Interviewer: The target is a PqqD family protein from Clostridium perfringens: MVVSKNIYYRFESEINNGTLYIFDIIKQKIIKSNYFSYLIISNIDKNKSYSEIIAIISEVFKDYSKNEIEGLLNQGIEYLKKYEVLE

The starting binder is a nanobody, numbered sequentially along its chain: EVQLVESGGGLVKPGGSLRLSCAASGFSLRIYLMAWFRQAPGKEREFVSAIDLLGITQYADSVKGRFTISRDNAKNSLYLQMNSLRAEDTAVYYCARAHNAVVDVGVELVDYWGQGTLVTVSS

This is the structural model for those sequences.
């Protein structure tokens, strides 16, 4: 599972408490998202494993259970694949 | 079974206030993007407000400064406080559940809708 080569993304920490901009260079479309999606995309792009990404998300969302963190990550991955951000 | 049940709609005079509630069941509200949409007669359903898993809120320009979205994770409920109501706020208001998604919050991102609650702002 990798970030699509057609994707450029940039996280702006000072816009709306963190805004992720995703640009699909083939479709020439800009998509706005959040810090959570950035945690997923950036760490997949850094070749982190699923378990490593779970650990990273758990450190950010400390009051969430492991089952909730897994659910959040699986939802995010499924959605990003649907929109061809992840391959 | 996922359910979203809105309440708190009614008739109110311009300048008045209402608080809408949405009771969620069958899922944990805190791991989704939750939103309010509204549909005026003869118009398309439009975005009003959203709150994401981080607690970050978004508002349509037409309601910014007048409406406040909030949630109570312990009660598994979503709220919309509507102040300084205007005639153009008259609509059926819908609670909506969406994934924490890459795209802007639109109707296509919603996977479950509530039944709606009618808000009428009339002198």
């Amino acid at each position: 599972m990798v970030v699509s080569k057609n994707i450029y993304y940039r996280f702006e920490s000072e816009i709306n408490n963190g805004t992720l901009y995703i640009f699909d260079i083939i479709k020439q479309k800009i998509i706005k998202s959040n810090y959570f999606s950035y945690l997923i995309i950036s760490n997949i792009d850094k070749n982190k494993s699923y378990s490593e990404i779970i650990a990273i998300i758990s450190e950010v969302f400390k009051d969430y259970s492991k089952n909730e963190i897994e659910g959040l990550l699986n939802q995010g991955i499924e959605y990003l694949k649907k929109y061809e951000v992840l391959e | 079974e996922v359910q979203l049940v809105e309440s708190g709609g009614g008739l109110v005079k311009p300048g008045g206030s209402l608080r809408l509630s949405c009771a969620a069941s069958g899922f944990s509200l805190r791991i989704y993007l939750m939103a309010w949409f509204r549909q005026a007669p003869g118009k398309e359903r439009e975005f009003v407000s959203a709150i994401d898993l981080l607690g970050i809120t978004q508002y349509a320009d037409s309601v910014k400064g007048r409406f406040t979205i909030s949630r109570d994770n312990a009660k598994n409920s979503l709220y919309l406080q509507m102040n300084s109501l205007r005639a153009e706020d008259t609509a059926v208001y819908y609670c909506a559940r969406a994934h924490n998604a890459v795209v802007d919050v639109g109707v296509e991102l919603v996977d479950y809708w509530g039944q709606g609650t009618l808000v009428t702002v009339s002198s």

Where do they meet?

Designer: The binder's CDR1 loop faces target Y64 and the acidic D63 and E68. CDR2 lies against target F36 and F61, and CDR3 reaches target S33 and Y79. All structures and binding outcomes here are computed predictions, not measurements.

Interviewer: The start is our incumbent, the design to beat. What does the variant R30→D/N100→H do?

Designer: R30 forms salt bridges with target D63 and E68, and N100 touches target F36. Predicted binding is reduced. The binder shifts, putting D30 by target N34 and H100 by target N67 and E68, perhaps partly through charge repulsion.

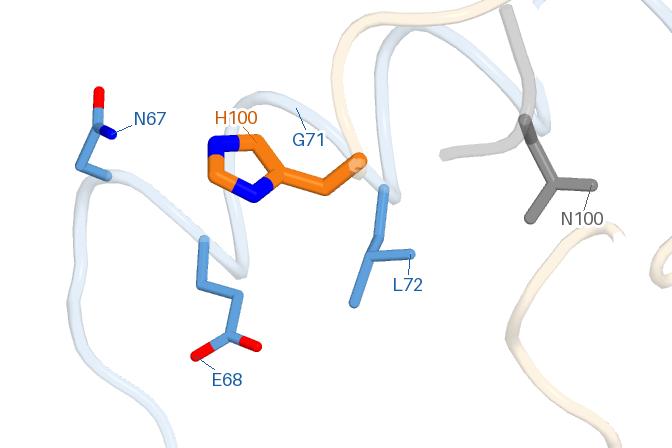
N100→H near target N67, E68 and L72, with the old binder overlaid on the new pose (old side chain gray, new orange, target blue). The close-ups each come from a single predicted structure, whose polar contacts are dashed; some don't hold up in repeat predictions, and the text doesn't count them.

Interviewer: And R30→K/Y32→D?

Designer: R30 pairs with those acids, while Y32 rests on target Q75. This reduces predicted binding. No reliable pose emerges, and neither replacement can be blamed alone.

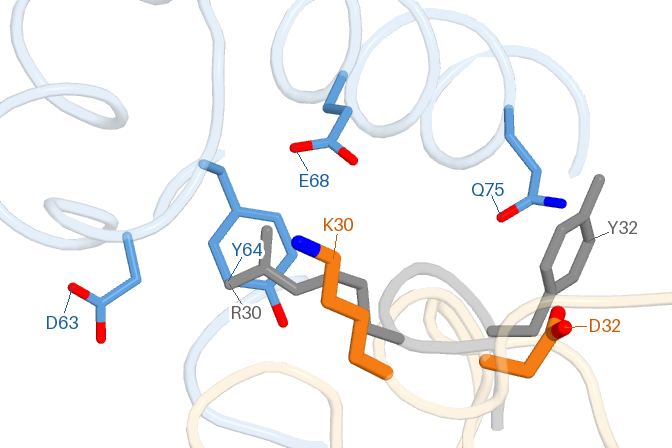
R30→K/Y32→D with target D63, Y64, E68 and Q75.

Interviewer: What about R30→F alone?

Designer: Besides its salt bridges, arginine lies against target Y64. Predicted binding is greatly reduced. The placement is uncertain, but an uncharged ring presumably suits the acidic patch poorly.

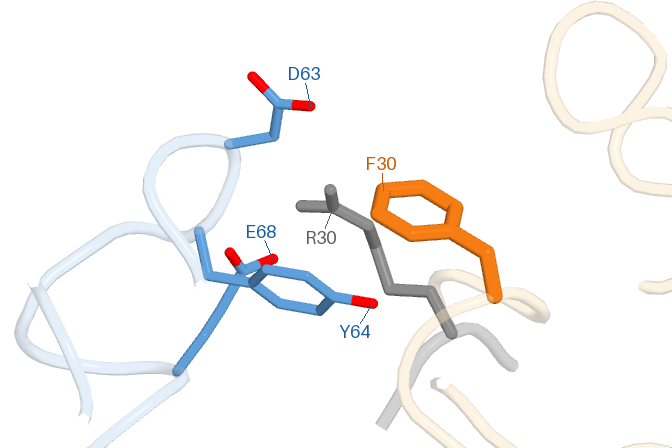
R30→F with target D63, Y64 and E68.

Interviewer: How does Y32→T/L54→V fare?

Designer: Y32 touches target Q75, and L54 touches target Y35 and F61. Modelled binding is reduced. There is no dependable pose, though both smaller side chains may fall short of their partners.

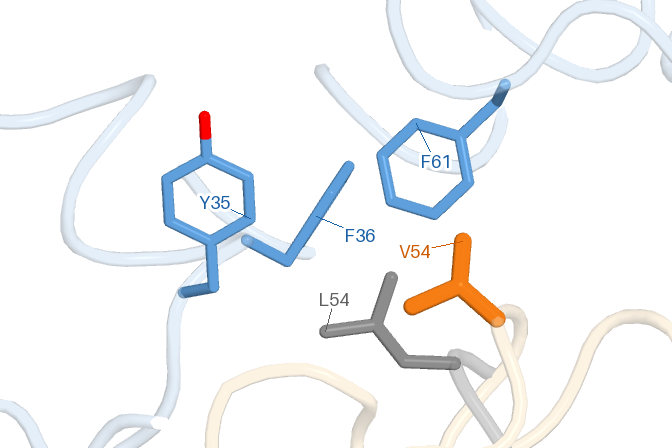
L54→V with target Y35, F36 and F61.

Interviewer: And R30→E?

Designer: Arginine offers a positive charge to target D63 and E68. Reversing it sharply reduces predicted binding. Repulsion is plausible, although no trustworthy pose shows it.

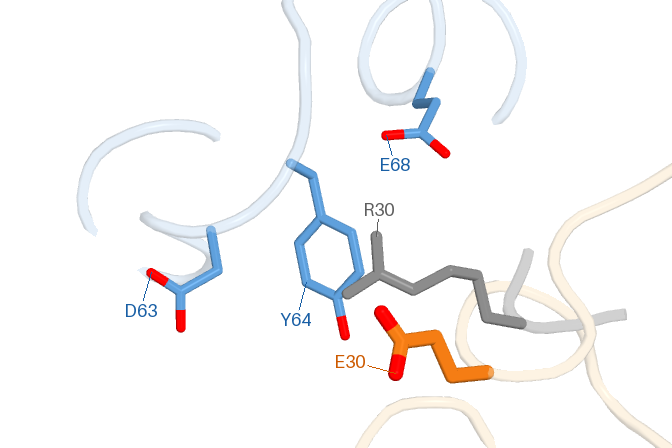
R30→E with target D63, Y64 and E68.

Interviewer: What about N100→D?

Designer: N100 sits against target F36. Predicted binding is greatly reduced, and the pose is unresolved. Aspartate has nearly asparagine's shape, so the cost may lie in burying a charge beside an aromatic ring.

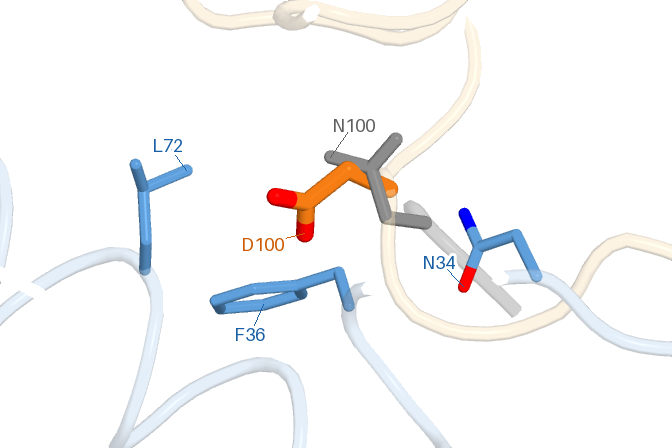
N100→D with target N34, F36 and L72.

Interviewer: And D104→E/L109→D, further along CDR3?

Designer: D104 only grazes target K32, as L109 does target Y83. Predicted binding is improved, making this the incumbent. E104 forms a salt bridge with target K32, while D109 stays peripheral. Glutamate's reach may help, but the replacements' effects are not separated.

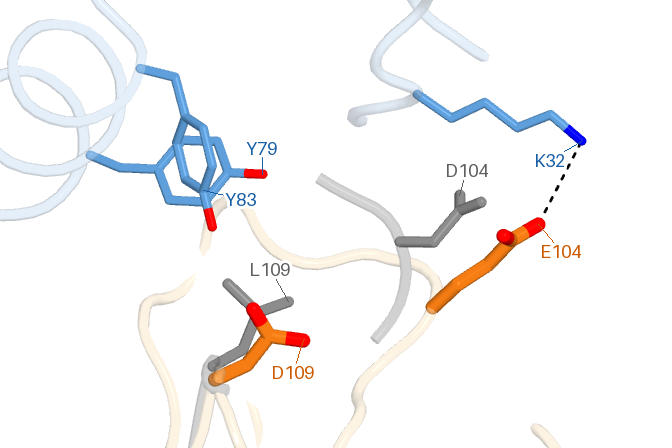
D104→E/L109→D with target K32, Y79 and Y83.

Interviewer: What does Y32→D/L54→W do?

Designer: Y32 meets target Q75, and L54 now leans on target F61. Expected binding is much reduced, with no clear placement. Losing the tyrosine ring or adding tryptophan's bulk could be responsible.

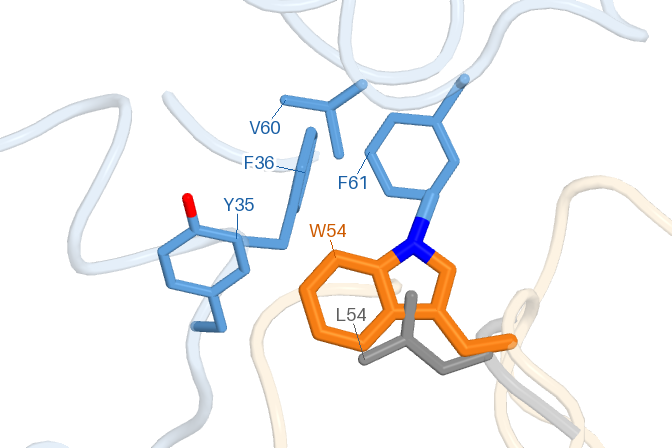
L54→W with target Y35, F36, V60 and F61.

Interviewer: And V102→P, in CDR3?

Designer: V102 lies against target Y79. Predicted binding is reduced. Proline keeps that contact, while others come and go across all three loops, so its rigid backbone may alter how the binder sits.

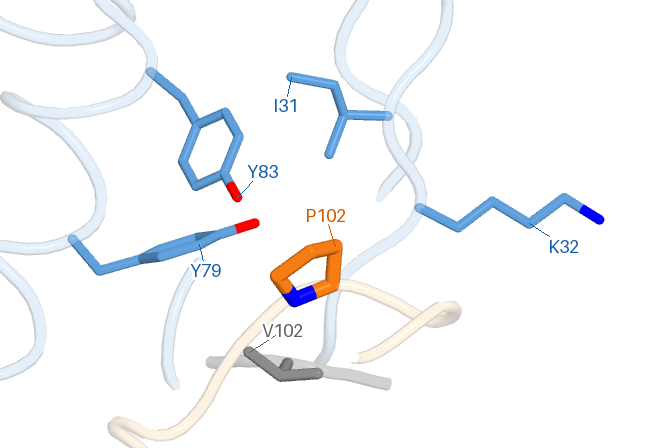
V102→P with target K32, Y79 and Y83.

Interviewer: How about L54→Y/V102→I?

Designer: These positions touch target F61 and Y79, respectively. The pair improves predicted binding and is carried forward. Both keep their partners. Larger side chains may cover those rings better, though the contacts single out neither replacement.

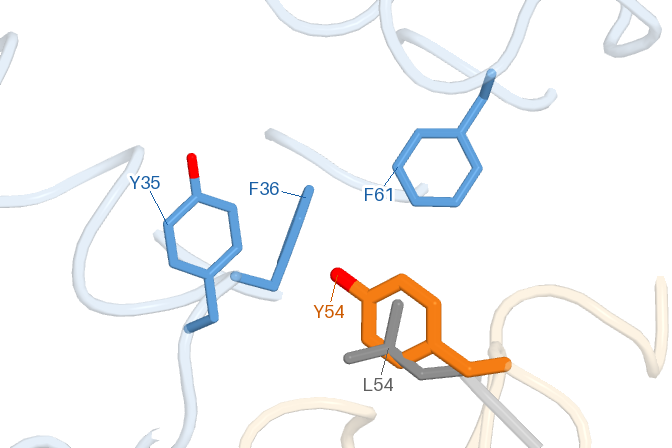
L54→Y with target Y35, F36 and F61.

Interviewer: And H99→D/E104→D?

Designer: H99, in CDR3, touches target Q75 and Y79 and hydrogen-bonds to target E78, while E104 pairs with target K32. Predicted binding is essentially unchanged, so the incumbent stays. D104 keeps the salt bridge, so glutamate is not required for it. D99 loses target Y79 and sits near the like-charged E78, perhaps offset by a new hydrogen bond from binder N100 to target Q75.

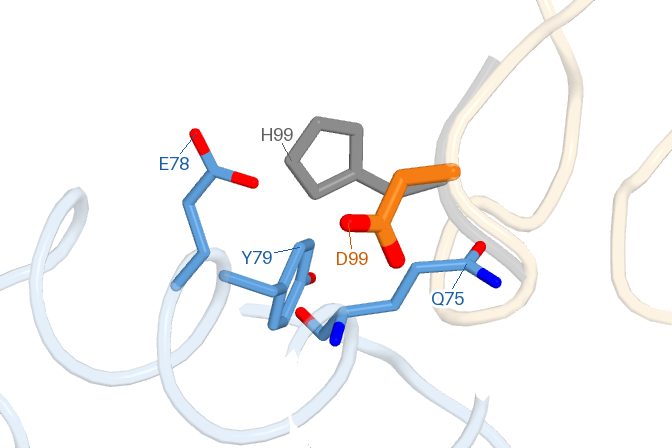
H99→D with target Q75, E78 and Y79.

Interviewer: What about I31→L, in CDR1?

Designer: I31 nestles among target Y64, E68, G71 and L72, its backbone hydrogen-bonding to target Q75. Computed binding is reduced. Leucine loses that bond and the G71 contact, and binder S28 lets go of target E68. Isoleucine's branching probably fits this helix better.

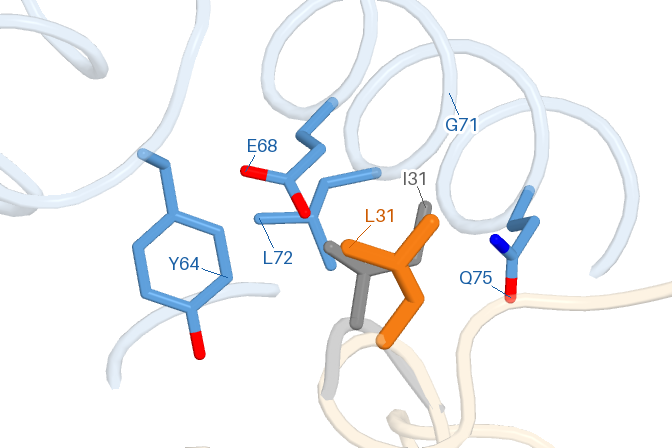
I31→L with target Y64, E68, G71, L72 and Q75.

Interviewer: And I31→L/N100→P?

Designer: I31 fills that same niche, while N100 touches target F36 and makes backbone hydrogen bonds to target N34 and Q75. Predicted binding is reduced. Both positions lose their bonds to Q75, and contacts with target G71 and F36 disappear. Proline's lack of a backbone NH may contribute.

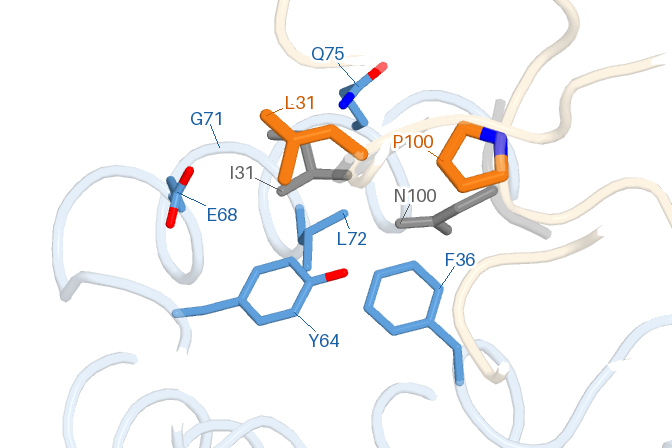
I31→L/N100→P with target F36, G71, L72 and Q75.

Interviewer: How does R30→F/I56→S fare?

Designer: R30 bonds to target E68 and the D63 backbone, while I56, in CDR2, brushes target N17. Predicted binding is strongly reduced. F30 keeps only target Y64, and S56 has no stable partner. Since R30→F was costly alone, it is the likelier cause.

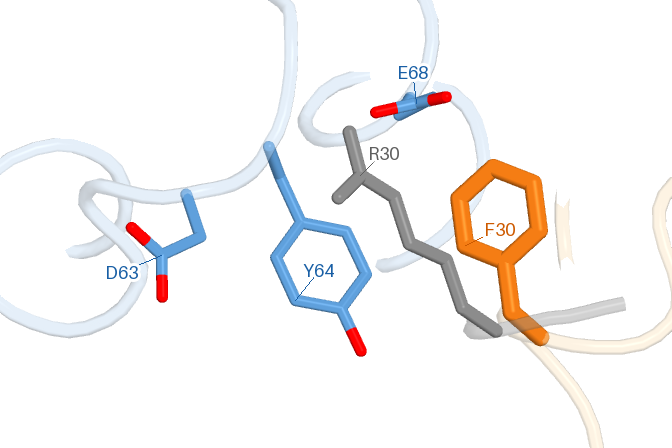
R30→F with target D63, Y64 and E68.

Interviewer: And R30→N?

Designer: Arginine engages target D63, Y64 and E68. Modelled binding is greatly reduced. Asparagine hydrogen-bonds to Y64 and E68 but loses the salt bridge and the D63 bond, suggesting that polarity alone is insufficient.

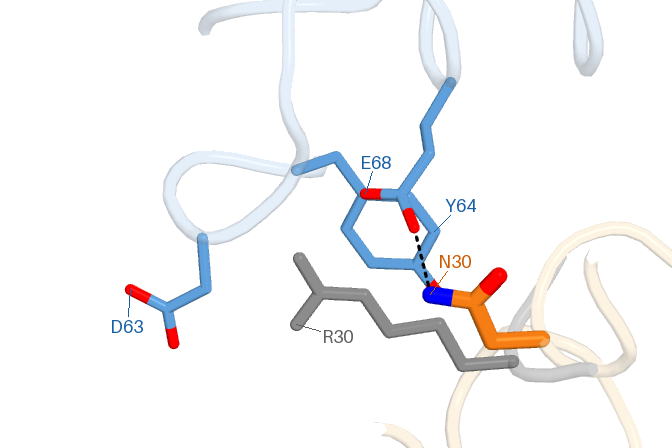
R30→N with target D63, Y64 and E68.

Interviewer: What does H99→N do?

Designer: Histidine contacts target Q75, E78 and Y79. Predicted binding is improved, and this variant becomes the incumbent. N99 gives up E78, keeps the other two and hydrogen-bonds to the Q75 backbone, while binder N100 gains a bond to Q75. The smaller amide may let the loop settle against the helix.

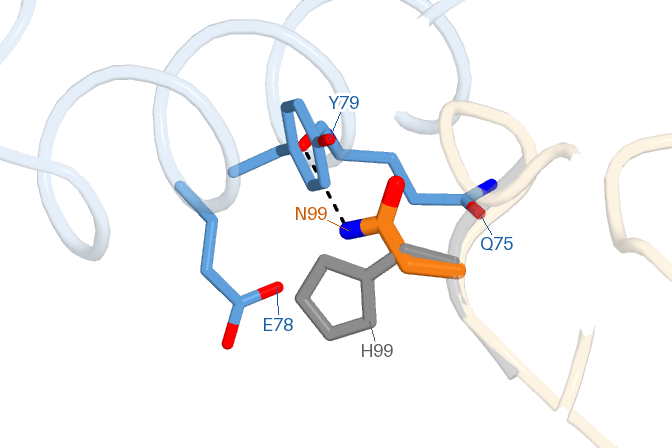
H99→N with target Q75, E78 and Y79.

Interviewer: And Y32→I/N99→V?

Designer: Both old residues touch target Q75, with N99 also bonding to its backbone. Predicted binding is greatly reduced. The pose is unreliable, but valine's side chain cannot make that bond, which may contribute.

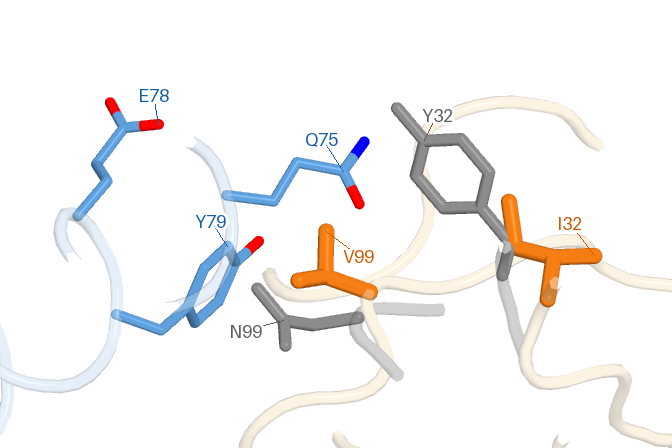
Y32→I/N99→V with target Q75, E78 and Y79.

Interviewer: What about Y32→T/N99→D?

Designer: This replaces the same two partners of target Q75. Expected binding is sharply reduced, with no convincing pose. Aspartate at 99 was tolerated in an earlier combination, so suspicion leans toward the lost tyrosine.

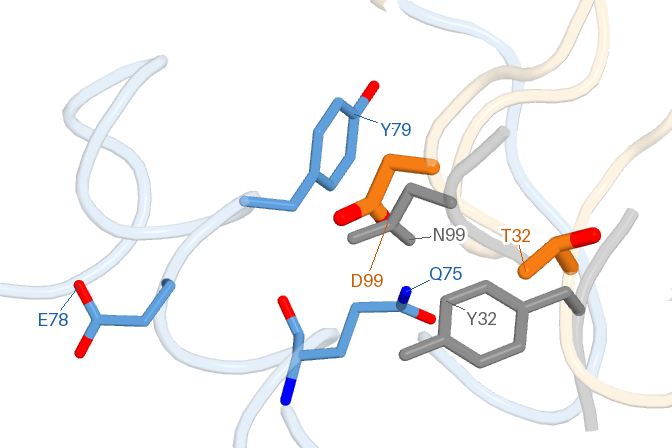
Y32→T/N99→D with target Q75, E78 and Y79.

Interviewer: And R30→N/N100→S?

Designer: R30 holds target D63, Y64 and E68, and N100 meets target N34, F36 and Q75. Predicted binding is reduced. N30 hardly reaches Y64 and E68, while S100 keeps its backbone bonds and F36 but loses side-chain contact with Q75. The missing arginine probably matters, given R30→N alone.

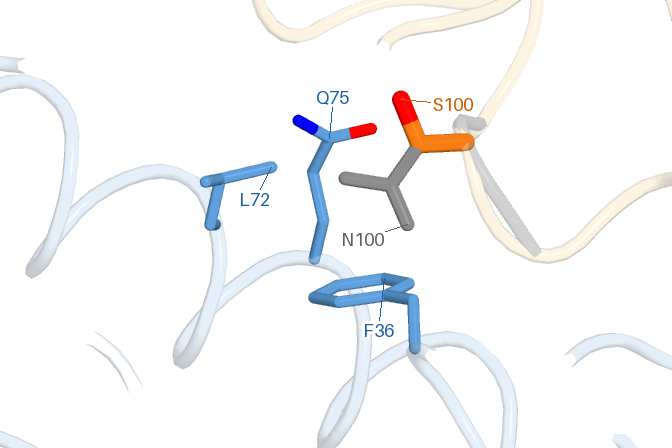
N100→S with target F36, L72 and Q75.

Interviewer: Which variant ranks highest overall?

Designer: The one carrying L54→Y/H99→N/V102→I/D104→E/L109→D, whose predicted binding is greatly improved over the start: EVQLVESGGGLVKPGGSLRLSCAASGFSLRIYLMAWFRQAPGKEREFVSAIDLYGITQYADSVKGRFTISRDNAKNSLYLQMNSLRAEDTAVYYCARANNAIVEVGVEDVDYWGQGTLVTVSS

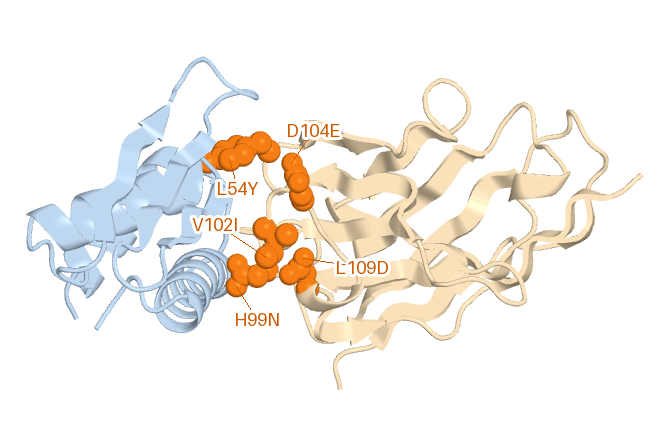
The final complex, with the target pale blue, the binder pale orange and the changed side chains as orange spheres.

Interviewer: So what does this target want from a binder?

Designer: In CDR1, the predictions favor arginine at 30 against target D63 and E68, and isoleucine at 31 against the helix at target G71 and L72. Tyrosine at 32 seems worth keeping beside target Q75, though it is never replaced alone.

They also favor neutral amides at binder 99 and 100, hydrogen-bonding to target Q75. Tyrosine at 54 and isoleucine at 102 are favored as a pair, against target F61 and Y79. So are the acids at 104 and 109, of which only 104 forms a salt bridge, with target K32.

The predictions argue against acidic or neutral replacements at binder 30, leucine at 31, aspartate at 100 and proline at 102.